Scientist: A tyrosine in a surface loop stands out at this site, with two aspartates in another loop. The target is an NAD(P)H-dependent oxidoreductase from an Actinomycetota bacterium, and the binder is an antibody Fv.

Target: MSLPTFLTVSGSLRAGSFNTAILEHFAQFASGKGDVVRTNAVGQLPLYNQDLDTDTPPAAVATARAEIAASDFVVVATPEYNYGIPGPLKNWFDWMSRPYGAHVFLGKKVFIIGSAPSPRGGKNAVEYLRLGFTAIQAVVVGDEVLLPNIHETLNATQSGDDATLTALFAHILESCQ

Starting binder: VH: EVQLVESGGGLVKPGGSLKLSCTASGFTFSDHAMSWVRQTPEKRLEWVAFILMNGKRKYYPDTVKGRFTISRDNAENTLYLQMSSLKSEDTAIYYCARHSYDSLRYWGLGTTLTVSS VL: DIQMTQSPSSLSASLGGRVTITCKASQDIYRNLAWYQHKPGKGPRLLIHYAFELAPGIPSRFSGSGSGRDYSFSISNLEPEDVATYYCLQLLFPRSFGAGTKLELK

Structure prediction before any mutation:
């Protein structure tokens, strides 16, 4: 029996992103329990434009859809920019939700993590994504996860053995079954 | 030009089985989700099965769940519908249809299944 | 599941005239609605998507409108080739069709 496949998606494109680091730690934790594949698609997509949304989508869009379709679970970690999700992540969501009613997220289990160096931990971004994925008929699994002041957690846990992160990763695996 | 060609229809007794095929050409088959839709003798259109582009996700209405299996072979550009435990209510013209950005744009001409004693 | 109520079941009209067909959804479908023409021996033909947008190659005498639960489809300047059965389809999952409207010319 093959291991479940997790596609991890970071909402931040910048080098040294805390959201990317959390997903890398999850991949390490899940070793031997699931196959974790990190997508680079979020920064590669053209801006969504209905003129481009045809039967022959841009190649980067088709590739990104194939990654989601092949995965068993999707794990999204996002910061909050201006009370919302980052522009590139929104653009990825817009493309991946098409065509409506027949897209790759139909019935797909998605786990969402808010992670920011702020006291709120990305609450508005997480609420948006939980609502958005539900509205396109994905299955949002697990509890609402907000990781406030993540820079303090990650800087303090250079060995990667923070109890909060370990509990989160176990929760992801339990929720994605 | 996009073409969808159904085959495999025929006359079957109640309780019987039949497998329909749909050969696709003129587009990248593996990029598109597909459906089977049937037209009953009463001229109603009913969605029958859905399959995602890579074949991993399949959906059925309760009327056929457990009796019908949709599948695809992306290397052969072919969609299938395996039907078993057929009932008279399954008598219909069966269409292969492709999901497009705007709806179910492309349809075949259909293949007819008759379930009769 | 979303039920689509299509009216009328049949109608008859004169060449050059105008007809209107309606579909009502059991819940808001946010304009995710398509209209199809179906003639015997052929597959259904997409006329309108997103409630009001003409599919490529469809003449402007076909039109659609609506929002929420309530949608309308019209044909103006009726031609003999418009004799067909017309269906709405809602595009949320699971998809469902209206019962159809048979159009005949007087």
């Amino acid at each position: 029996m093959s291991l479940p496949t997790f596609l991890t998606v970071s909402g931040s494109l910048r080098a040294g992103s805390f959201n990317t680091a959390i997903l890398e730690h999850f991949a390490q934790f899940a070793s031997g329990k699931g196959d974790v594949v990190r997508t680079n698609a979020v920064g590669q997509l053209p801006l969504y434009n209905q003129d481009l949304d045809t039967d022959t989508p841009p190649a980067a869009v088709a590739t990104a859809r194939a990654e989601i379709a092949a995965s068993d679970f999707v794990v999204v970690a996002t910061p909050e920019y201006n009370y919302g999700i980052p522009g590139p992540l929104k653009n990825w969501f817009d493309w991946m939700s098409r065509p409506y009613g027949a897209h790759v997220f139909l019935g797909k289990k998605v786990f969402i993590i808010g992670s920011a160096p702020s006291p709120r931990g990305g609450k508005n971004a997480v609420e948006y994504l939980r609502l958005g994925f539900t509205a396109i008929q994905a299955v949002v699994v697990g509890d609402e996860v907000l990781l406030p002041n993540i820079h303090e957690t990650l800087n303090a846990t250079q060995s990667g053995d923070d109890a909060t992160l370990t509990a989160l990763f176990a929760h992801i695996l339990e929720s994605c079954q | 030009e996009v073409q969808l060609v159904e085959s495999g229809g025929g006359l079957v007794k109640p309780g019987g089985s039949l497998k329909l095929s749909c050969t696709a050409s003129g587009f990248t088959f593996s990029d598109h989700a597909m459906s089977w839709v049937r037209q009953t003798p009463e001229k109603r259109l009913e969605w029958v099965a859905f399959i995602l582009m890579n074949g991993k996700r399949k959906y059925y209405p309760d009327t056929v769940k457990g009796r019908f299996t949709i599948s695809r072979d992306n290397a052969e550009n072919t969609l299938y519908l395996q039907m078993s435990s057929l009932k008279s209510e399954d008598t219909a013209i069966y269409y292969c249809a492709r999901h497009s950005y705007d709806s179910l744009r492309y349809w075949g001409l259909g293949t007819t299944l008759t379930v009769s004693s | 599941d979303i039920q689509m109520t299509q009216s009328p079941s049949s109608l008859s009209a004169s060449l050059g005239g105008r007809v209107t067909i309606t579909c009502k959804a059991s819940q808001d479908i946010y304009r995710n609605l398509a209209w199809y023409q179906h003639k015997p021996g052929k597959g259904p033909r997409l006329l309108i998507h997103y409630a009001f947008e003409l599919a490529p190659g469809i003449p402007s005498r076909f039109s659609g409108s609506g929002s929420g639960r309530d949608y309308s489809f019209s044909i103006s300047n009726l031609e003999p080739e418009d004799v067909a059965t017309y269906y709405c389809l809602q595009l949320l999952f699971p998809r469902s069709f209206g019962a159809g409207t048979k159009l005949e010319l007087k």

Colleague: The structures, and the effect of every replacement, are inferred by computation rather than measured. Numbering runs sequentially along each chain, not by an antibody scheme.

Scientist: Does heavy-chain F50E give better affinity than the starting design?

Colleague: No, predicted affinity is far poorer, so Phe50 stays. Its ring, in CDR-H2, rests against the target's Ala102 and Leu106. Glutamate yields no reliable pose, so its contacts are unknown, but burying a charge against these nonpolar residues is probably costly.

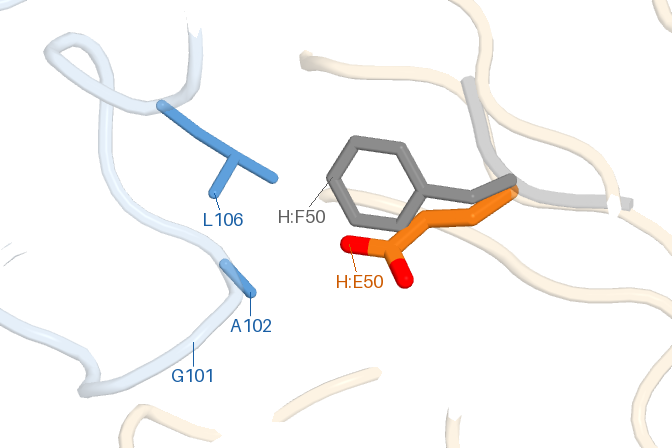
Heavy-chain F50E laid onto the earlier pose near target Gly101, Ala102 and Leu106, with the old side chain gray, the new one orange and target residues blue. These views use one predicted model apiece and draw its polar contacts as dashes; the discussion ignores those that don't recur across predictions.

Scientist: Can I order heavy-chain H32F without worrying about losing binding?

Colleague: Yes, binding is predicted to improve, and this becomes the current lead. Histidine and phenylalanine both lie against the target's Asp55 from CDR-H1, so the contacts don't explain the gain. The less polar ring may be easier to bury.

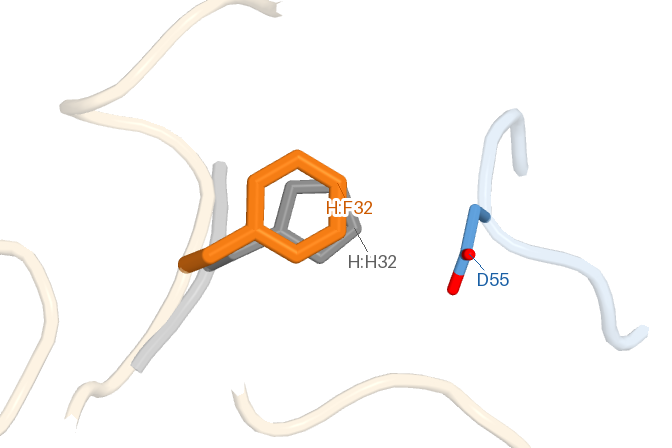
Heavy-chain H32F beside target Asp55.

Scientist: In the next round, how does light-chain L92R affect the thermodynamic favourability of binding?

Colleague: It goes up in the prediction, so Arg92 joins Phe32 in the current lead. In CDR-L3, leucine leans on the target's Tyr100. Arginine instead hydrogen-bonds to the backbone of target Ala135 and lies along Gln137, while light-chain Leu91 takes up contact with Tyr100. The longer, polar side chain seems to add an anchor without leaving the tyrosine uncovered.

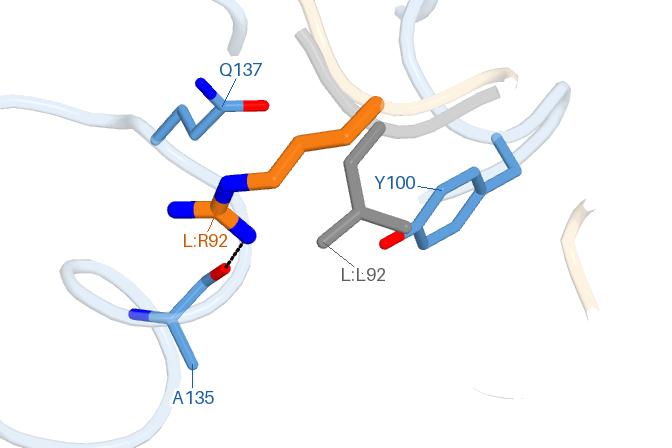
Light-chain L92R with target Tyr100, Ala135 and Gln137.

Scientist: Does heavy-chain Y101G make the association less stable?

Colleague: Yes, the modelled association is less stable, so we keep tyrosine. This CDR-H3 residue covers the target's Asp53, Thr54 and Asp55, and its backbone hydrogen-bonds to target Asp55 and Arg98. Glycine only grazes the target. Removing the ring probably costs packing and loosens the backbone that makes those bonds.

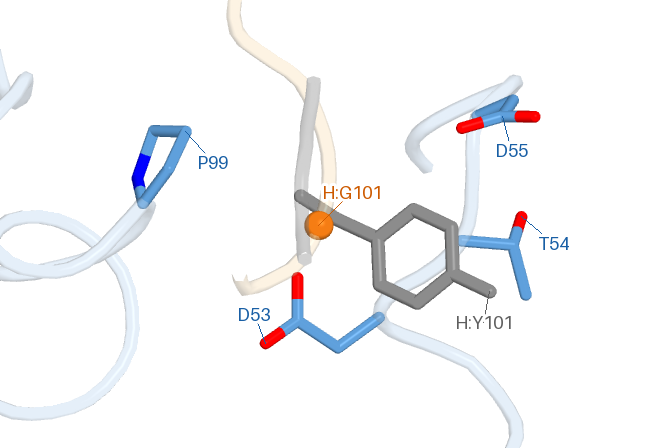
Heavy-chain Y101G with target Asp53, Thr54, Asp55 and Pro99.

Scientist: Does heavy-chain S100R compromise recognition of the target?

Colleague: Yes, predicted recognition suffers badly, and the current lead stands. Serine in CDR-H3 hydrogen-bonds to target Asp55. Arginine forms salt bridges with Asp53 and Asp55 and bonds to the backbone of Asp53 and Thr54. But the pose shifts: light-chain Tyr30 reaches target Ala135, while heavy-chain Leu52 loses target Ala69 and Val104, and heavy-chain Asn54 stops packing against Ala69. Making room for arginine apparently costs more than the charge pairing returns.

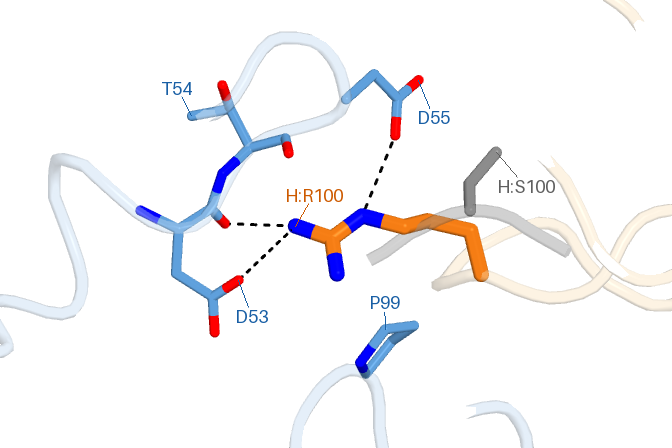
Heavy-chain S100R with target Asp53, Thr54, Asp55 and Pro99.

Scientist: Is heavy-chain L52R harmful or helpful?

Colleague: Very harmful, the prediction says, so it is dropped. Leucine in CDR-H2 sits against the target's Ala69 and Val104. Arginine keeps Val104 and bonds to the backbone of His103 and Leu106. The light chain gains contacts with target Tyr100 and Gly101, but heavy-chain Phe50, Met53 and Asn54 lose packing against Leu106, Val104 and Ala69, respectively. A long, charged side chain seems to disrupt this nonpolar patch.

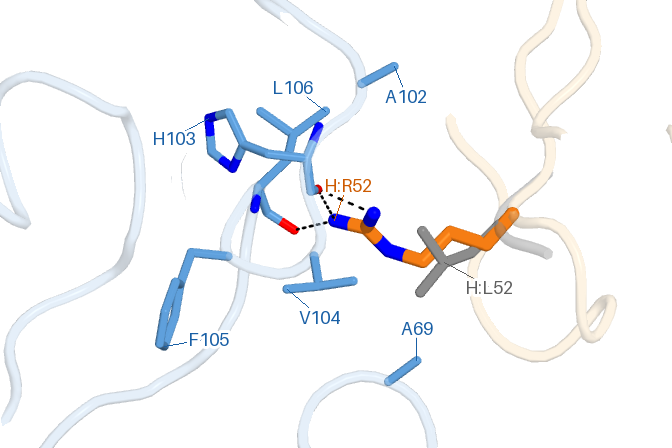
Heavy-chain L52R with target Ala69, His103, Val104 and Leu106.

Scientist: Does heavy-chain L52I give better affinity than the current lead?

Colleague: No, predicted affinity is about equal, and leucine stays. Isoleucine merely brushes target Ala69 and loses Val104. Leucine's own packing therefore looks dispensable, which suggests that arginine's problem is disturbing its neighbours.

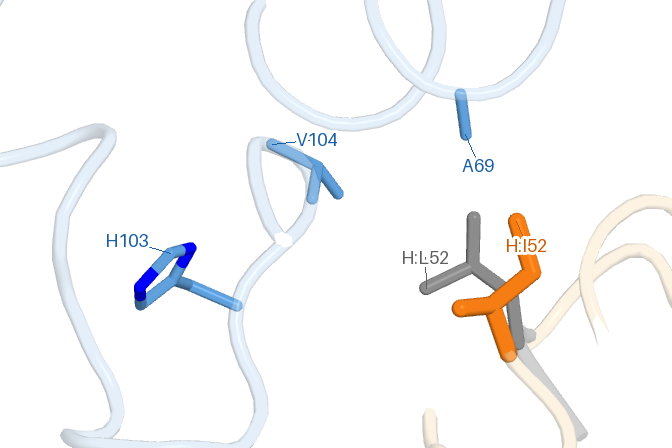
Heavy-chain L52I with target Ala69, His103 and Val104.

Scientist: Could I order heavy-chain Y101H and expect to keep binding?

Colleague: Yes, predicted binding holds steady, though the current lead keeps tyrosine. Histidine preserves the packing against target Asp53 and Thr54 and the backbone bonds to Asp55 and Arg98. It trades packing against Asp55 for another hydrogen bond to it. Taken with glycine, this suggests that a ring matters here, but it needn't be tyrosine's.

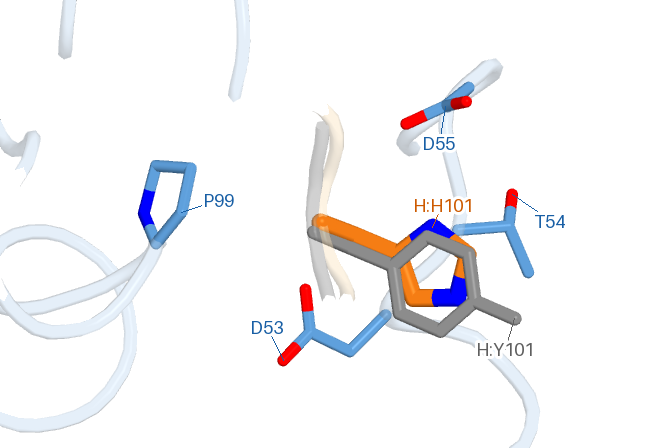
Heavy-chain Y101H with target Asp53, Thr54, Asp55 and Pro99.

Scientist: What does heavy-chain F50R do to the favourability of binding?

Colleague: The computed favourability falls sharply, so Phe50 remains. Arginine still touches target Ala102 and bonds to the Gly101 backbone, but gives up Leu106, and heavy-chain Arg57 stops packing against target Lys108. Since both charges fare badly, the position probably needs a nonpolar surface.

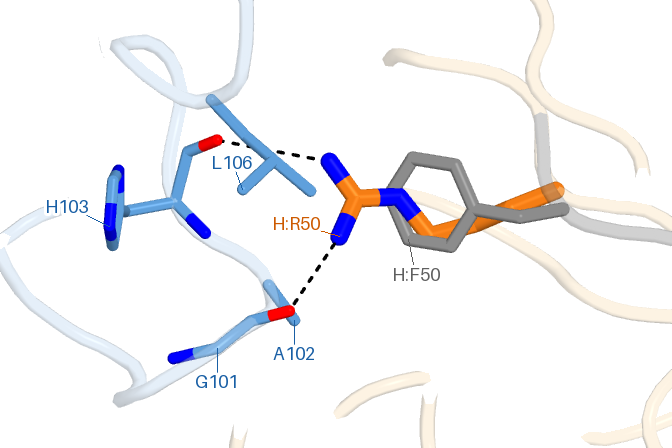
Heavy-chain F50R with target Gly101, Ala102, His103 and Leu106.

Scientist: Does light-chain R95L destabilise the association?

Colleague: Yes, the predicted association is far less stable, and we leave it out. Arginine in CDR-L3 hydrogen-bonds to the backbone of target Tyr100, whereas leucine makes no lasting contact. The heavy chain's contacts change too: its Asp102 engages target Arg98 and Tyr100, but its Leu52 loses Val104, its Ser100 loses the bond to Asp55, and its Tyr101 comes off Asp53.

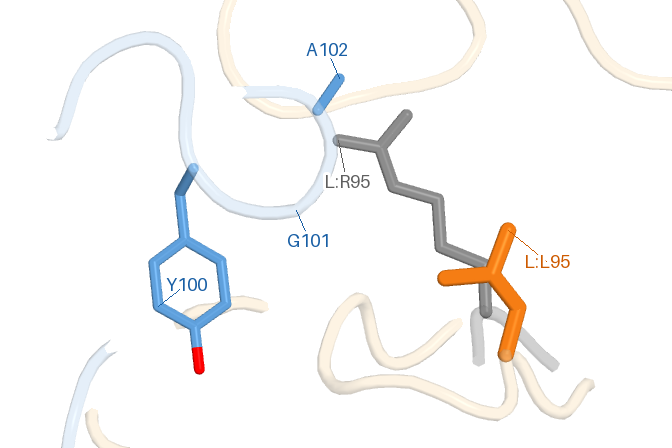
Light-chain R95L with target Tyr100, Gly101 and Ala102.

Scientist: Is recognition compromised by light-chain R95N?

Colleague: No, predicted recognition is essentially unaffected, and the current lead is unchanged. Asparagine also gives up the bond to target Tyr100 and makes no lasting contact. Losing that bond therefore can't by itself explain leucine's result; the changes around the heavy chain are a likelier cause.

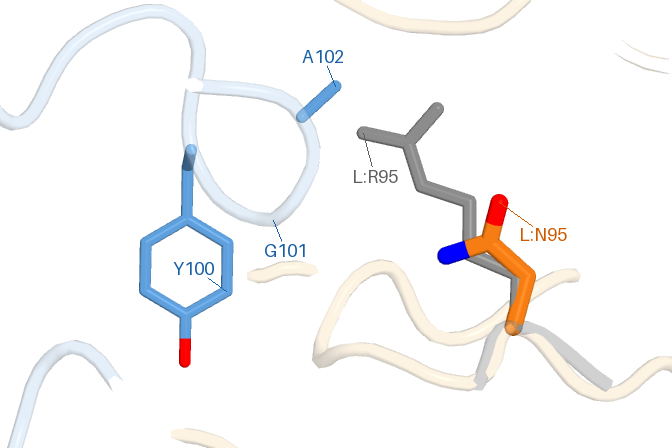
Light-chain R95N with target Tyr100, Gly101 and Ala102.

Scientist: Does light-chain L33V help or harm?

Colleague: Neither, judging by the prediction, so Leu33 stays. Neither side chain has a stable target contact from this CDR-L1 position, and the smaller one seems to be tolerated.

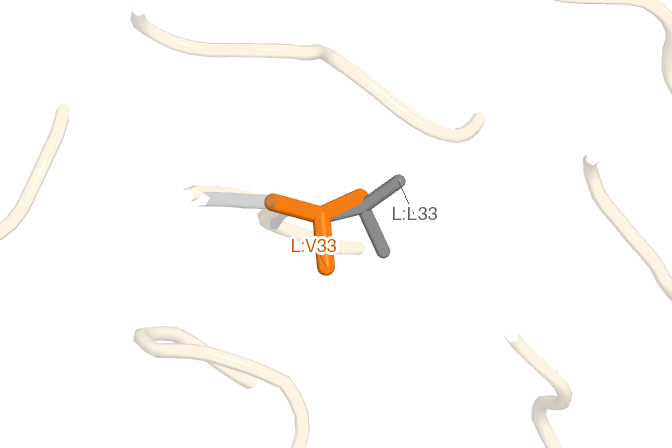
Light-chain L33V, with no target residue close enough to draw.

Scientist: Does light-chain R95P improve affinity over the current lead?

Colleague: No, expected affinity is about the same, and arginine stays. Proline likewise lacks the bond to target Tyr100 and any persistent contact. Since it is nonpolar too, leucine's trouble may lie in its size or shape rather than in hydrophobicity alone.

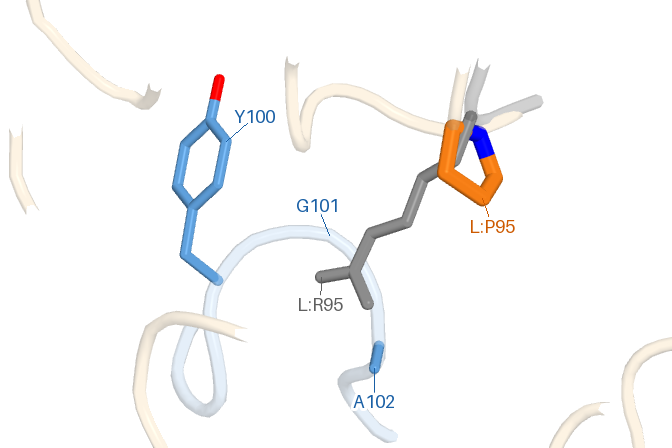
Light-chain R95P with target Tyr100, Gly101 and Ala102.

Scientist: Can I order light-chain N32I without risking binding?

Colleague: No, binding is predicted to drop, so we keep asparagine. Both CDR-L1 side chains touch target Tyr100. With isoleucine, heavy-chain Asp102 engages target Arg98 and Tyr100, while heavy-chain Tyr101 loses Asp53 and its backbone bonds to Asp55 and Arg98. As with R95L, a light-chain replacement seems to unsettle CDR-H3.

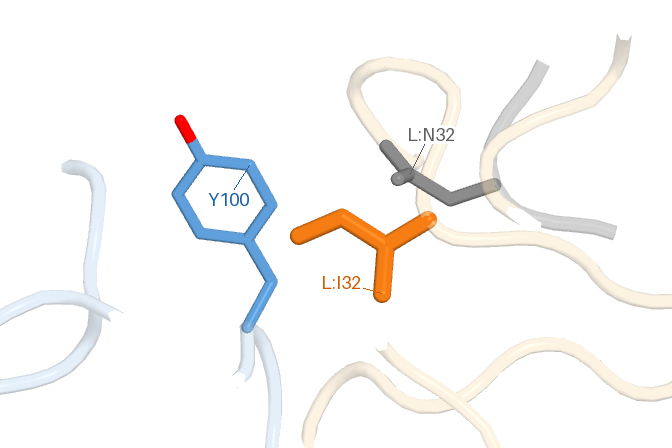
Light-chain N32I beside target Tyr100.

Scientist: Which design is best overall?

Colleague: The one carrying heavy-chain H32F and light-chain L92R. It is predicted to bind far better than the start, with a confidently modelled interface.

Final binder: VH: EVQLVESGGGLVKPGGSLKLSCTASGFTFSDFAMSWVRQTPEKRLEWVAFILMNGKRKYYPDTVKGRFTISRDNAENTLYLQMSSLKSEDTAIYYCARHSYDSLRYWGLGTTLTVSS VL: DIQMTQSPSSLSASLGGRVTITCKASQDIYRNLAWYQHKPGKGPRLLIHYAFELAPGIPSRFSGSGSGRDYSFSISNLEPEDVATYYCLQLRFPRSFGAGTKLELK

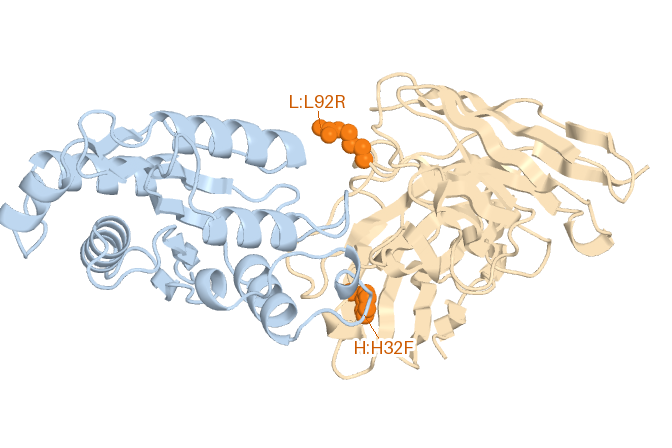
The final complex, with the target pale blue, the binder pale orange and side chains that differ from the start as orange spheres.

Scientist: So what does this target want from a binder?

Colleague: The predictions favor nonpolar side chains against its Ala69, Ala102, Val104 and Leu106: phenylalanine at heavy-chain 50, and leucine or isoleucine at 52. Around its Asp55 loop, they favor heavy-chain Phe32, a small Ser100 and a tyrosine or histidine ring at 101, alongside the untested salt bridge from heavy-chain Arg98. On the light chain, they favor Asn32 against target Tyr100 and Arg92 reaching target Ala135 and Gln137, while position 95 accepts arginine, asparagine or proline.

They argue against charge at heavy-chain 50, arginine at heavy-chain 52 or 100, glycine at heavy-chain 101, and light-chain Ile32 or Leu95. New hydrogen bonds and salt bridges appear to pay only when the surrounding contacts survive.